User: What chemical problem does this site on a bacterial MSMEG_0570 family protein pose for a nanobody?
Target: MPEMCFQIRWPDGQEENCYSPSLVIGDFLTPGQQYPVRDFVARCEQALTEASSRVQQKYGYFCSSAMDQLGRIQERAGHFETDPDGSVAVEAFKPGRR
Starting nanobody: QVQLVESGGGLVQPGGSLRLSCAASGSVHYILSAGWYRQAPGEQRESVASMLSLYNIEYADSVKGRFTISRDNAKNTVALQMNSLKPEDTAVYYCHARILSSRGLNNYWGQGTQVTVSS

Predicted complex (target, then binder):
Amino acid sequence: MPEMCFQIRWPDGQEENCYSPSLVIGDFLTPGQQYPVRDFVARCEQALTEASSRVQQKYGYFCSSAMDQLGRIQERAGHFETDPDGSVAVEAFKPGRR
Amino acid sequence: QVQLVESGGGLVQPGGSLRLSCAASGSVHYILSAGWYRQAPGEQRESVASMLSLYNIEYADSVKGRFTISRDNAKNTVALQMNSLKPEDTAVYYCHARILSSRGLNNYWGQGTQVTVSS
């Protein structure tokens, strides 16, 4: 199953390389687009949970890395809860784990 | 396998409060979405509150401002805080959740808990 990373920039300019065990992220995010923080988190919650489910369907294993990534996204997004203008930019998708 | 069990129902006077809890047991990895539904005798089951994602929450108009749904993935629980209860809130309340488990992402229902609002 092809895995990928999606590179993002938080509203404070810090960049993060995010992991997904599935290309399904592309159904929810588009490189070159920006999303309000809350919308970005909602899209990631759905996408990474779906990605983990696809790994289980195909391989029979729970992908803790997908859910760990979601937890990191949710934790970081909490730092911007009071910034209604904050957006996350999706900069690129890259094949593979890194 | 995964089971949902509701608790916290009971008899309460009008204007009172109750907190319903729904515990997910088994090999639970993540509760993606959750909701509370209710059914009064002779009526159709209706949605009361839905948490479709962390930031996408909907309430029935009849409970808006009085009820609050929440989810705690560290404890694998879903809750419904019910304030300013009215006799028309009397019903059996059911928990529903979409849960990622060892069997993938599936839908589950609880067996229900009775809420009775009466003087």

Reply: The site is mostly helical and mixes charged and polar side chains with hydrophobic ones. A binder has to cover nonpolar surface while replacing the hydrogen bonds to water that buried polar groups give up. Every structure and outcome here is computed, and none is measured. Numbering runs sequentially along each chain, with no antibody scheme, and each variant is compared with the parent, the best design up to that point.

User: How would you describe the impact of L32Y, in the binder's CDR1?

Reply: Negative, by the prediction, so the starting design remains the parent. Tyrosine lies against the same target residues as leucine, E45, Q46 and T49, and binder L54 picks up contact with target Q74. The contacts show no loss, but a rigid ring may fit this helix face less well.

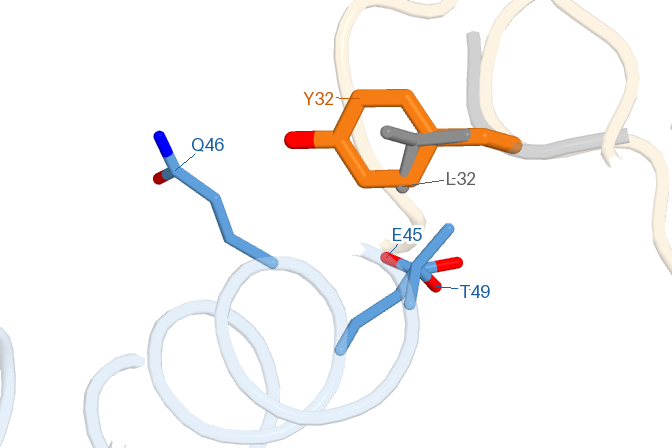
L32Y beside target E45, Q46 and T49, with the old side chain gray, the new one orange and target residues blue. Dashes in these pictures mark polar contacts in a single prediction; the text goes by what most predictions agree on, which may be fewer bonds.

User: Does S53R, in CDR2, strengthen the binder's hold?

Reply: No, predicted binding gets weaker. Serine sits against target A42, whereas arginine leaves it and only grazes E45 and Q46. Despite the nearby acid, no salt bridge forms, and the long side chain is probably too big for this spot.

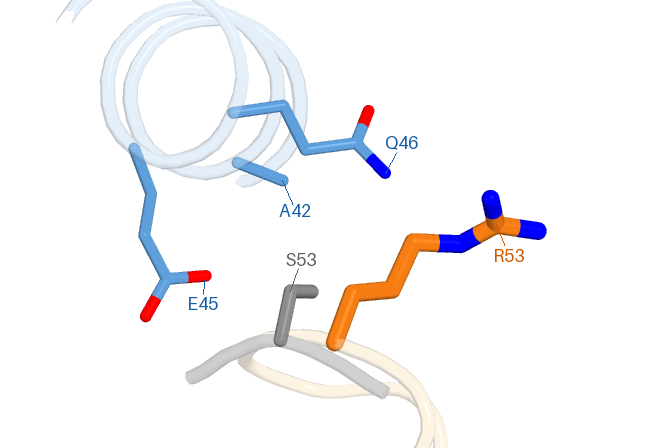
S53R with target A42, E45 and Q46.

User: What would you expect from N56F, also in CDR2?

Reply: Expect stronger binding, probably. Asparagine has no lasting contact with the target, but phenylalanine rests on its R38, D39 and A42, while binder L54 gains contact with target Q74. Even charged residues have nonpolar carbons, and the ring plausibly helps by covering these along with the alanine. This variant becomes the parent.

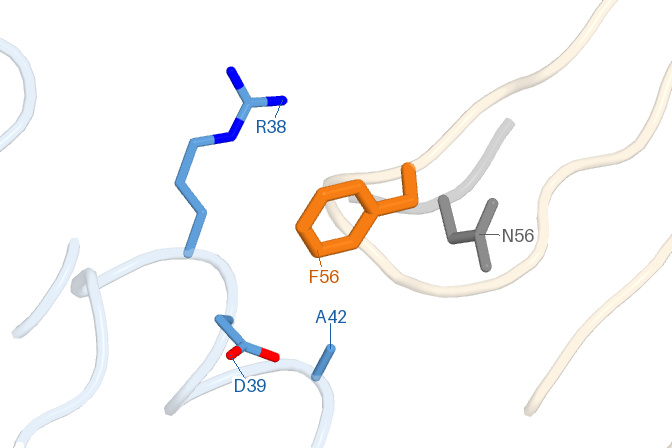
N56F with target R38, D39 and A42.

User: Might H29S, in CDR1, make this a weaker binder?

Reply: Yes, a weaker one in the model. Both residues touch F62, in a target loop. Histidine presumably offers that aromatic ring a broader, flatter partner than serine can, so it stays.

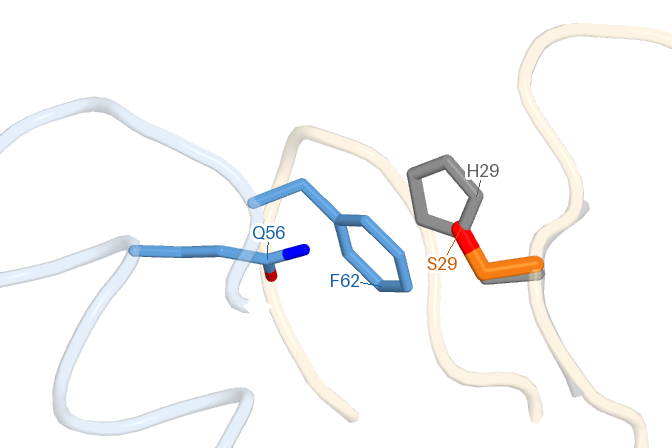
H29S with target Q56 and F62.

User: Would Y30R, next door, strengthen the grip?

Reply: No, the predicted grip is far weaker. Tyrosine hydrogen-bonds to target E45 and Q74 and lies against E45, T49, M67 and L70. With arginine, no binding arrangement can be modelled reliably. A flexible, charged side chain likely cannot replace a ring that covers hydrophobic surface while presenting a hydroxyl to polar neighbors.

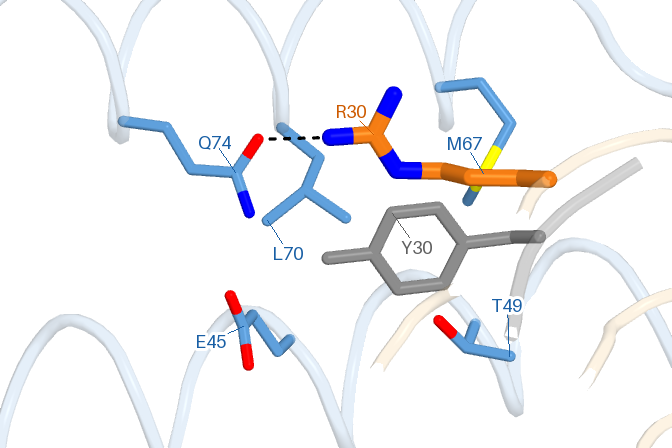
Y30R with target E45, T49, M67, L70 and Q74.

User: What is the impact of I57T, in CDR2?

Reply: Positive, the prediction says. Neither isoleucine nor threonine keeps steady contact with the target, so the interface doesn't explain the gain. An effect on the loop's shape or solvent exposure is possible. The parent now carries N56F/I57T.

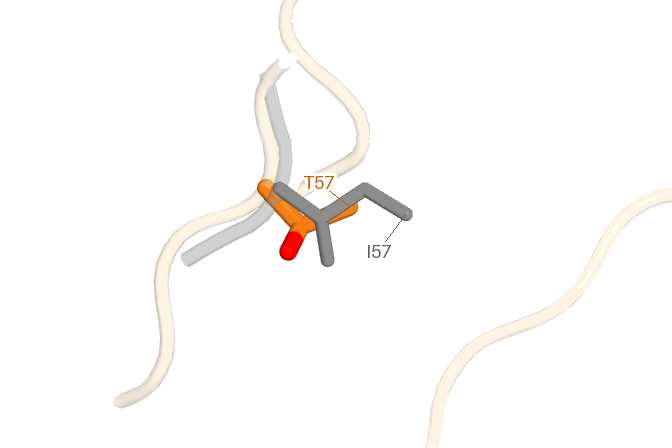
I57T, with no target residue near enough to be drawn.

User: Does Y30Q, in CDR1, strengthen the hold?

Reply: No, computed binding gets much weaker. The parent's tyrosine covers target T49, M67 and L70 and hydrogen-bonds to E45 and Q74, while the glutamine variant has no trustworthy placement. Glutamine is neutral and can form hydrogen bonds, which suggests that the missing ring matters, beyond any trouble from arginine's charge.

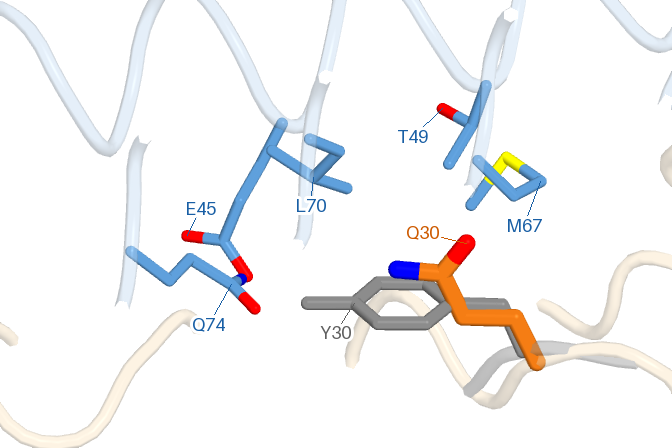
Y30Q laid onto the parent's pose, with target E45, T49, M67, L70 and Q74.

User: What would you expect from L100I, in CDR3?

Reply: Expect much weaker binding, likely. Leucine nestles against target S53 and M67, and with isoleucine the model cannot settle on a convincing complex. The two are equally large and similarly hydrophobic, but isoleucine branches closer to the backbone, so this position appears to demand a particular shape.

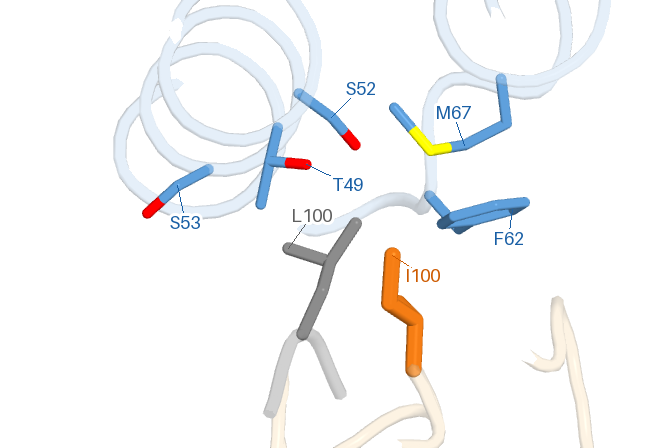
L100I with target T49, S52, S53, F62 and M67.

User: I wonder whether L32M, in CDR1, makes this a weaker binder.

Reply: Yes, it is predicted to be far weaker. In this parent, leucine touches target E45 and Q46, and methionine gives up both for T49. Taken with the tyrosine variant, this suggests that leucine's compact, branched shape suits the helix better than a longer side chain does.

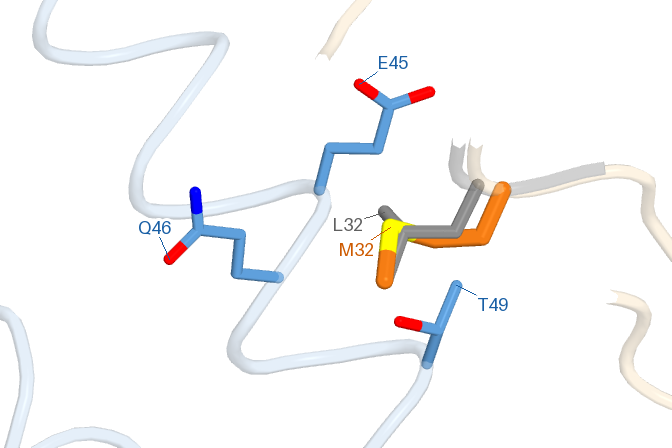
L32M with target E45, Q46 and T49.

User: Would L54T, in CDR2, strengthen the grip?

Reply: Yes, it strengthens modelled binding. Leucine touches target Q74 and hydrogen-bonds through its backbone to E45. Threonine gives up the Q74 contact, keeps the backbone bond and adds a side-chain bond to E45, while binder Y30 loses its own bond to that glutamate. A short side chain with a hydroxyl seems well placed to meet the carboxylate. The parent becomes L54T/N56F/I57T.

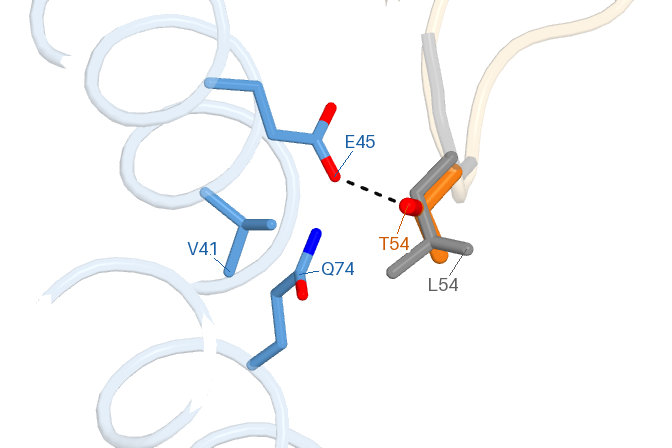
L54T with target V41, E45 and Q74.

User: How would you describe the impact of T54R at that same position?

Reply: Negative, most likely. The backbone bond to target E45 survives, but the side-chain bond goes, and binder Y30 bonds to E45 again. Arginine forms no salt bridge, perhaps because it is too long to engage an acid so close to the backbone. Threonine stays.

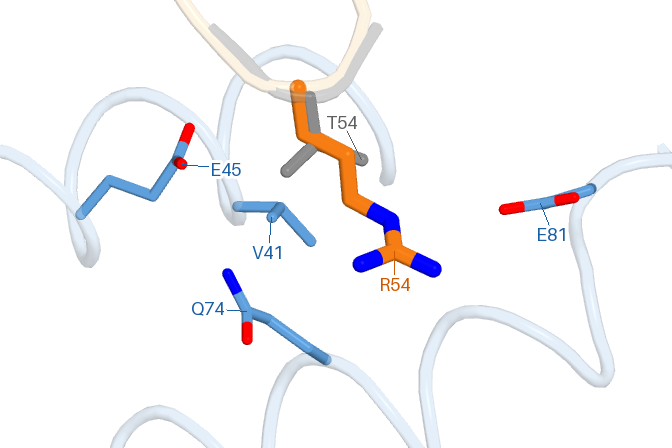
T54R with target V41, E45, Q74 and E81.

User: Does T54S strengthen the hold?

Reply: No, binding is predicted to weaken. Serine retains both backbone and side-chain bonds to target E45, and binder Y30 regains its bond there, so the contacts don't account for the drop. Threonine's extra methyl may steady the hydroxyl or fill a little space. A hydroxyl alone seems insufficient.

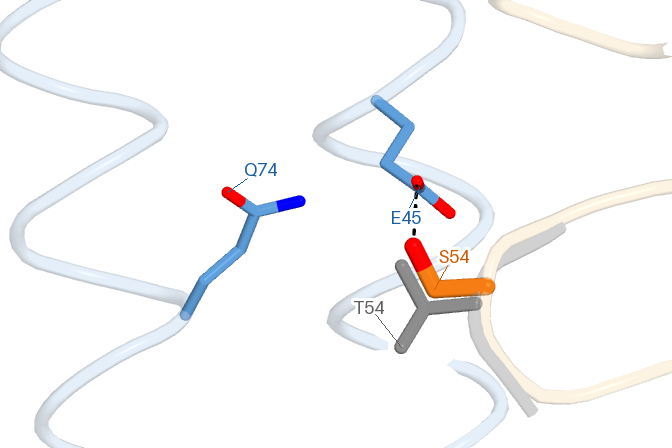
T54S with target E45 and Q74.

User: What would you expect from Y30R on the present parent?

Reply: Expect far weaker binding, as computed before. Tyrosine here hydrogen-bonds to target Q74 and covers T49, M67 and L70, and arginine again leaves the complex poorly defined. Since this parent's Y30 has no bond to E45, its value probably lies in the ring's packing and the link to Q74.

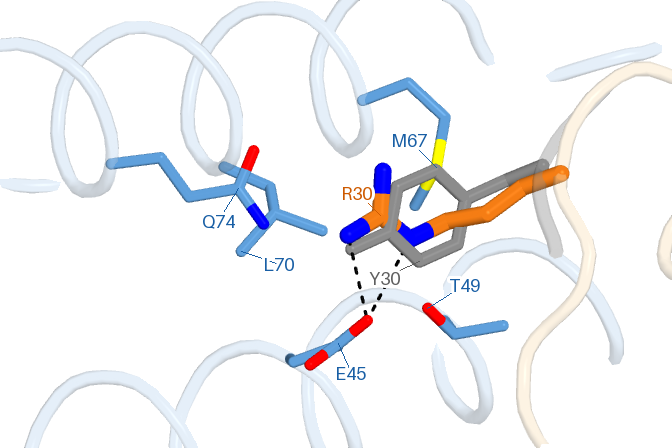
Y30R with target E45, T49, M67, L70 and Q74.

User: Can you tell me if L100K, in CDR3, makes this a weaker binder?

Reply: Yes, much weaker in the prediction. Leucine fits against target S52, S53 and M67, whereas the lysine variant finds no dependable orientation. Lysine lacks leucine's branched tip and would bring a charge toward methionine. Together with isoleucine, it suggests that both shape and nonpolar character count here.

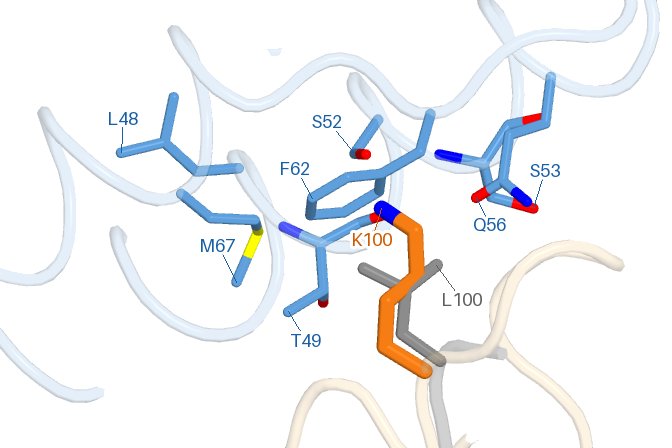
L100K laid onto the parent's pose, with target L48, T49, S52, S53, Q56, F62 and M67.

User: Would R103Q, further along CDR3, strengthen the grip?

Reply: No, predicted binding stays roughly where it was. Arginine and glutamine each just brush target Q56, so the positive charge seems to contribute little. The parent is unchanged.

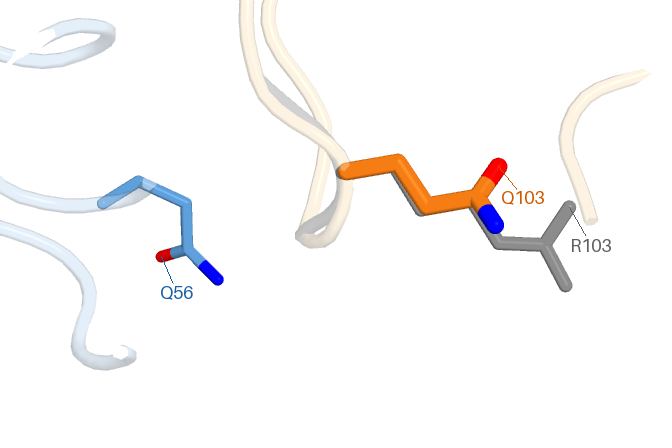
R103Q with target Q56.

User: And the impact of R103K?

Reply: Negligible, most likely. Lysine keeps the charge and, like arginine, hardly meets target Q56. This looks like a position at the rim of the interface that accepts various polar side chains, and the parent keeps arginine.

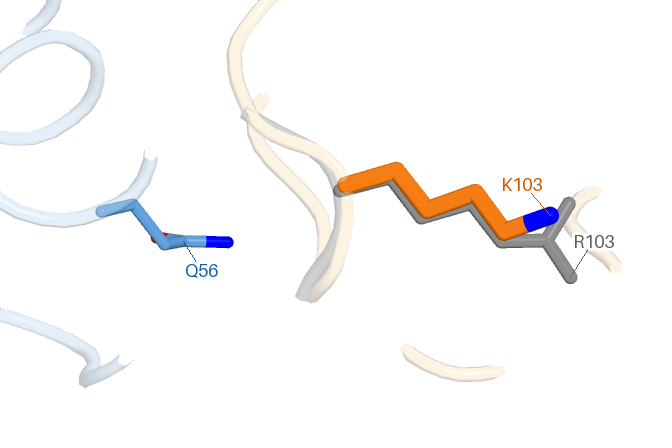
R103K with target Q56.

User: Does S102N, also in CDR3, strengthen the hold?

Reply: No, modelled binding is about the same. Serine and asparagine both hydrogen-bond to target Q56 through the backbone, which probably explains why the side chain makes little difference. The substitution is not carried forward.

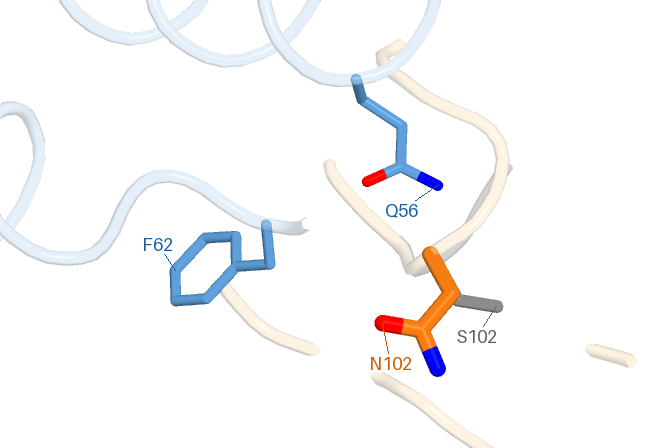
S102N with target Q56 and F62.

User: What would you expect from S53L, in CDR2?

Reply: Expect much weaker binding, probably. Leucine keeps serine's contact with target A42 and reaches E45 and Q46, and binder Y30 gains packing and a hydrogen bond with E45. However, binder Y55 loses the packing and hydrogen bond it has with target E81 in this parent, and binder F56 comes away from target R38. As with arginine, the side chain seems too bulky, here apparently displacing its CDR2 neighbors. Serine stays.

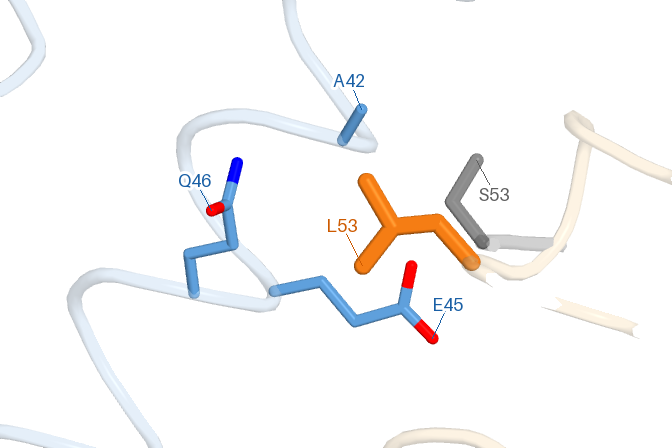
S53L with target A42, E45 and Q46.

User: Which design comes out best overall?

Reply: The one carrying L54T/N56F/I57T, all in CDR2. It is predicted to bind far better than the start, with a confidently modelled interface.
Final nanobody: QVQLVESGGGLVQPGGSLRLSCAASGSVHYILSAGWYRQAPGEQRESVASMLSTYFTEYADSVKGRFTISRDNAKNTVALQMNSLKPEDTAVYYCHARILSSRGLNNYWGQGTQVTVSS

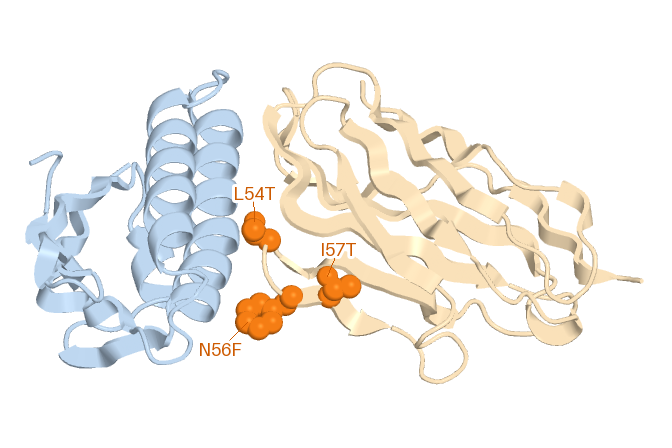
The whole final complex, with the target pale blue, the binder pale orange and side chains that differ from the start as orange spheres.

User: So what does this target want from a binder?

Reply: The predictions favor closely fitted side chains around target M67. Binder Y30 supplies a ring over target T49, M67 and L70 and a hydroxyl for Q74, while binder L100 supplies leucine's particular shape against target S52, S53 and M67. Nearby, they favor binder L32 against target E45 and Q46, and the ring of binder H29 beside target F62.

In CDR2, they favor a small serine at 53, threonine at 54 to hydrogen-bond with target E45, and phenylalanine at 56 over target R38, D39 and A42. Threonine is also preferred to isoleucine at 57, for unclear reasons. Binder Y55 meets target R38, V41 and E81, though no variant probes it. In CDR3, the backbone of S101 and S102 bonds to target Q56 and that of L105 to target S53, and the polar substitutions tried at 102 and 103 matter little.

The predictions argue against losing the ring at binder position 29 or 30, replacing leucine at 32 or 100 even with something similar, and adding bulk at 53. They also discourage adding arginine merely because target E45 is close, since it lowers predicted binding at 30, 53 and 54 alike.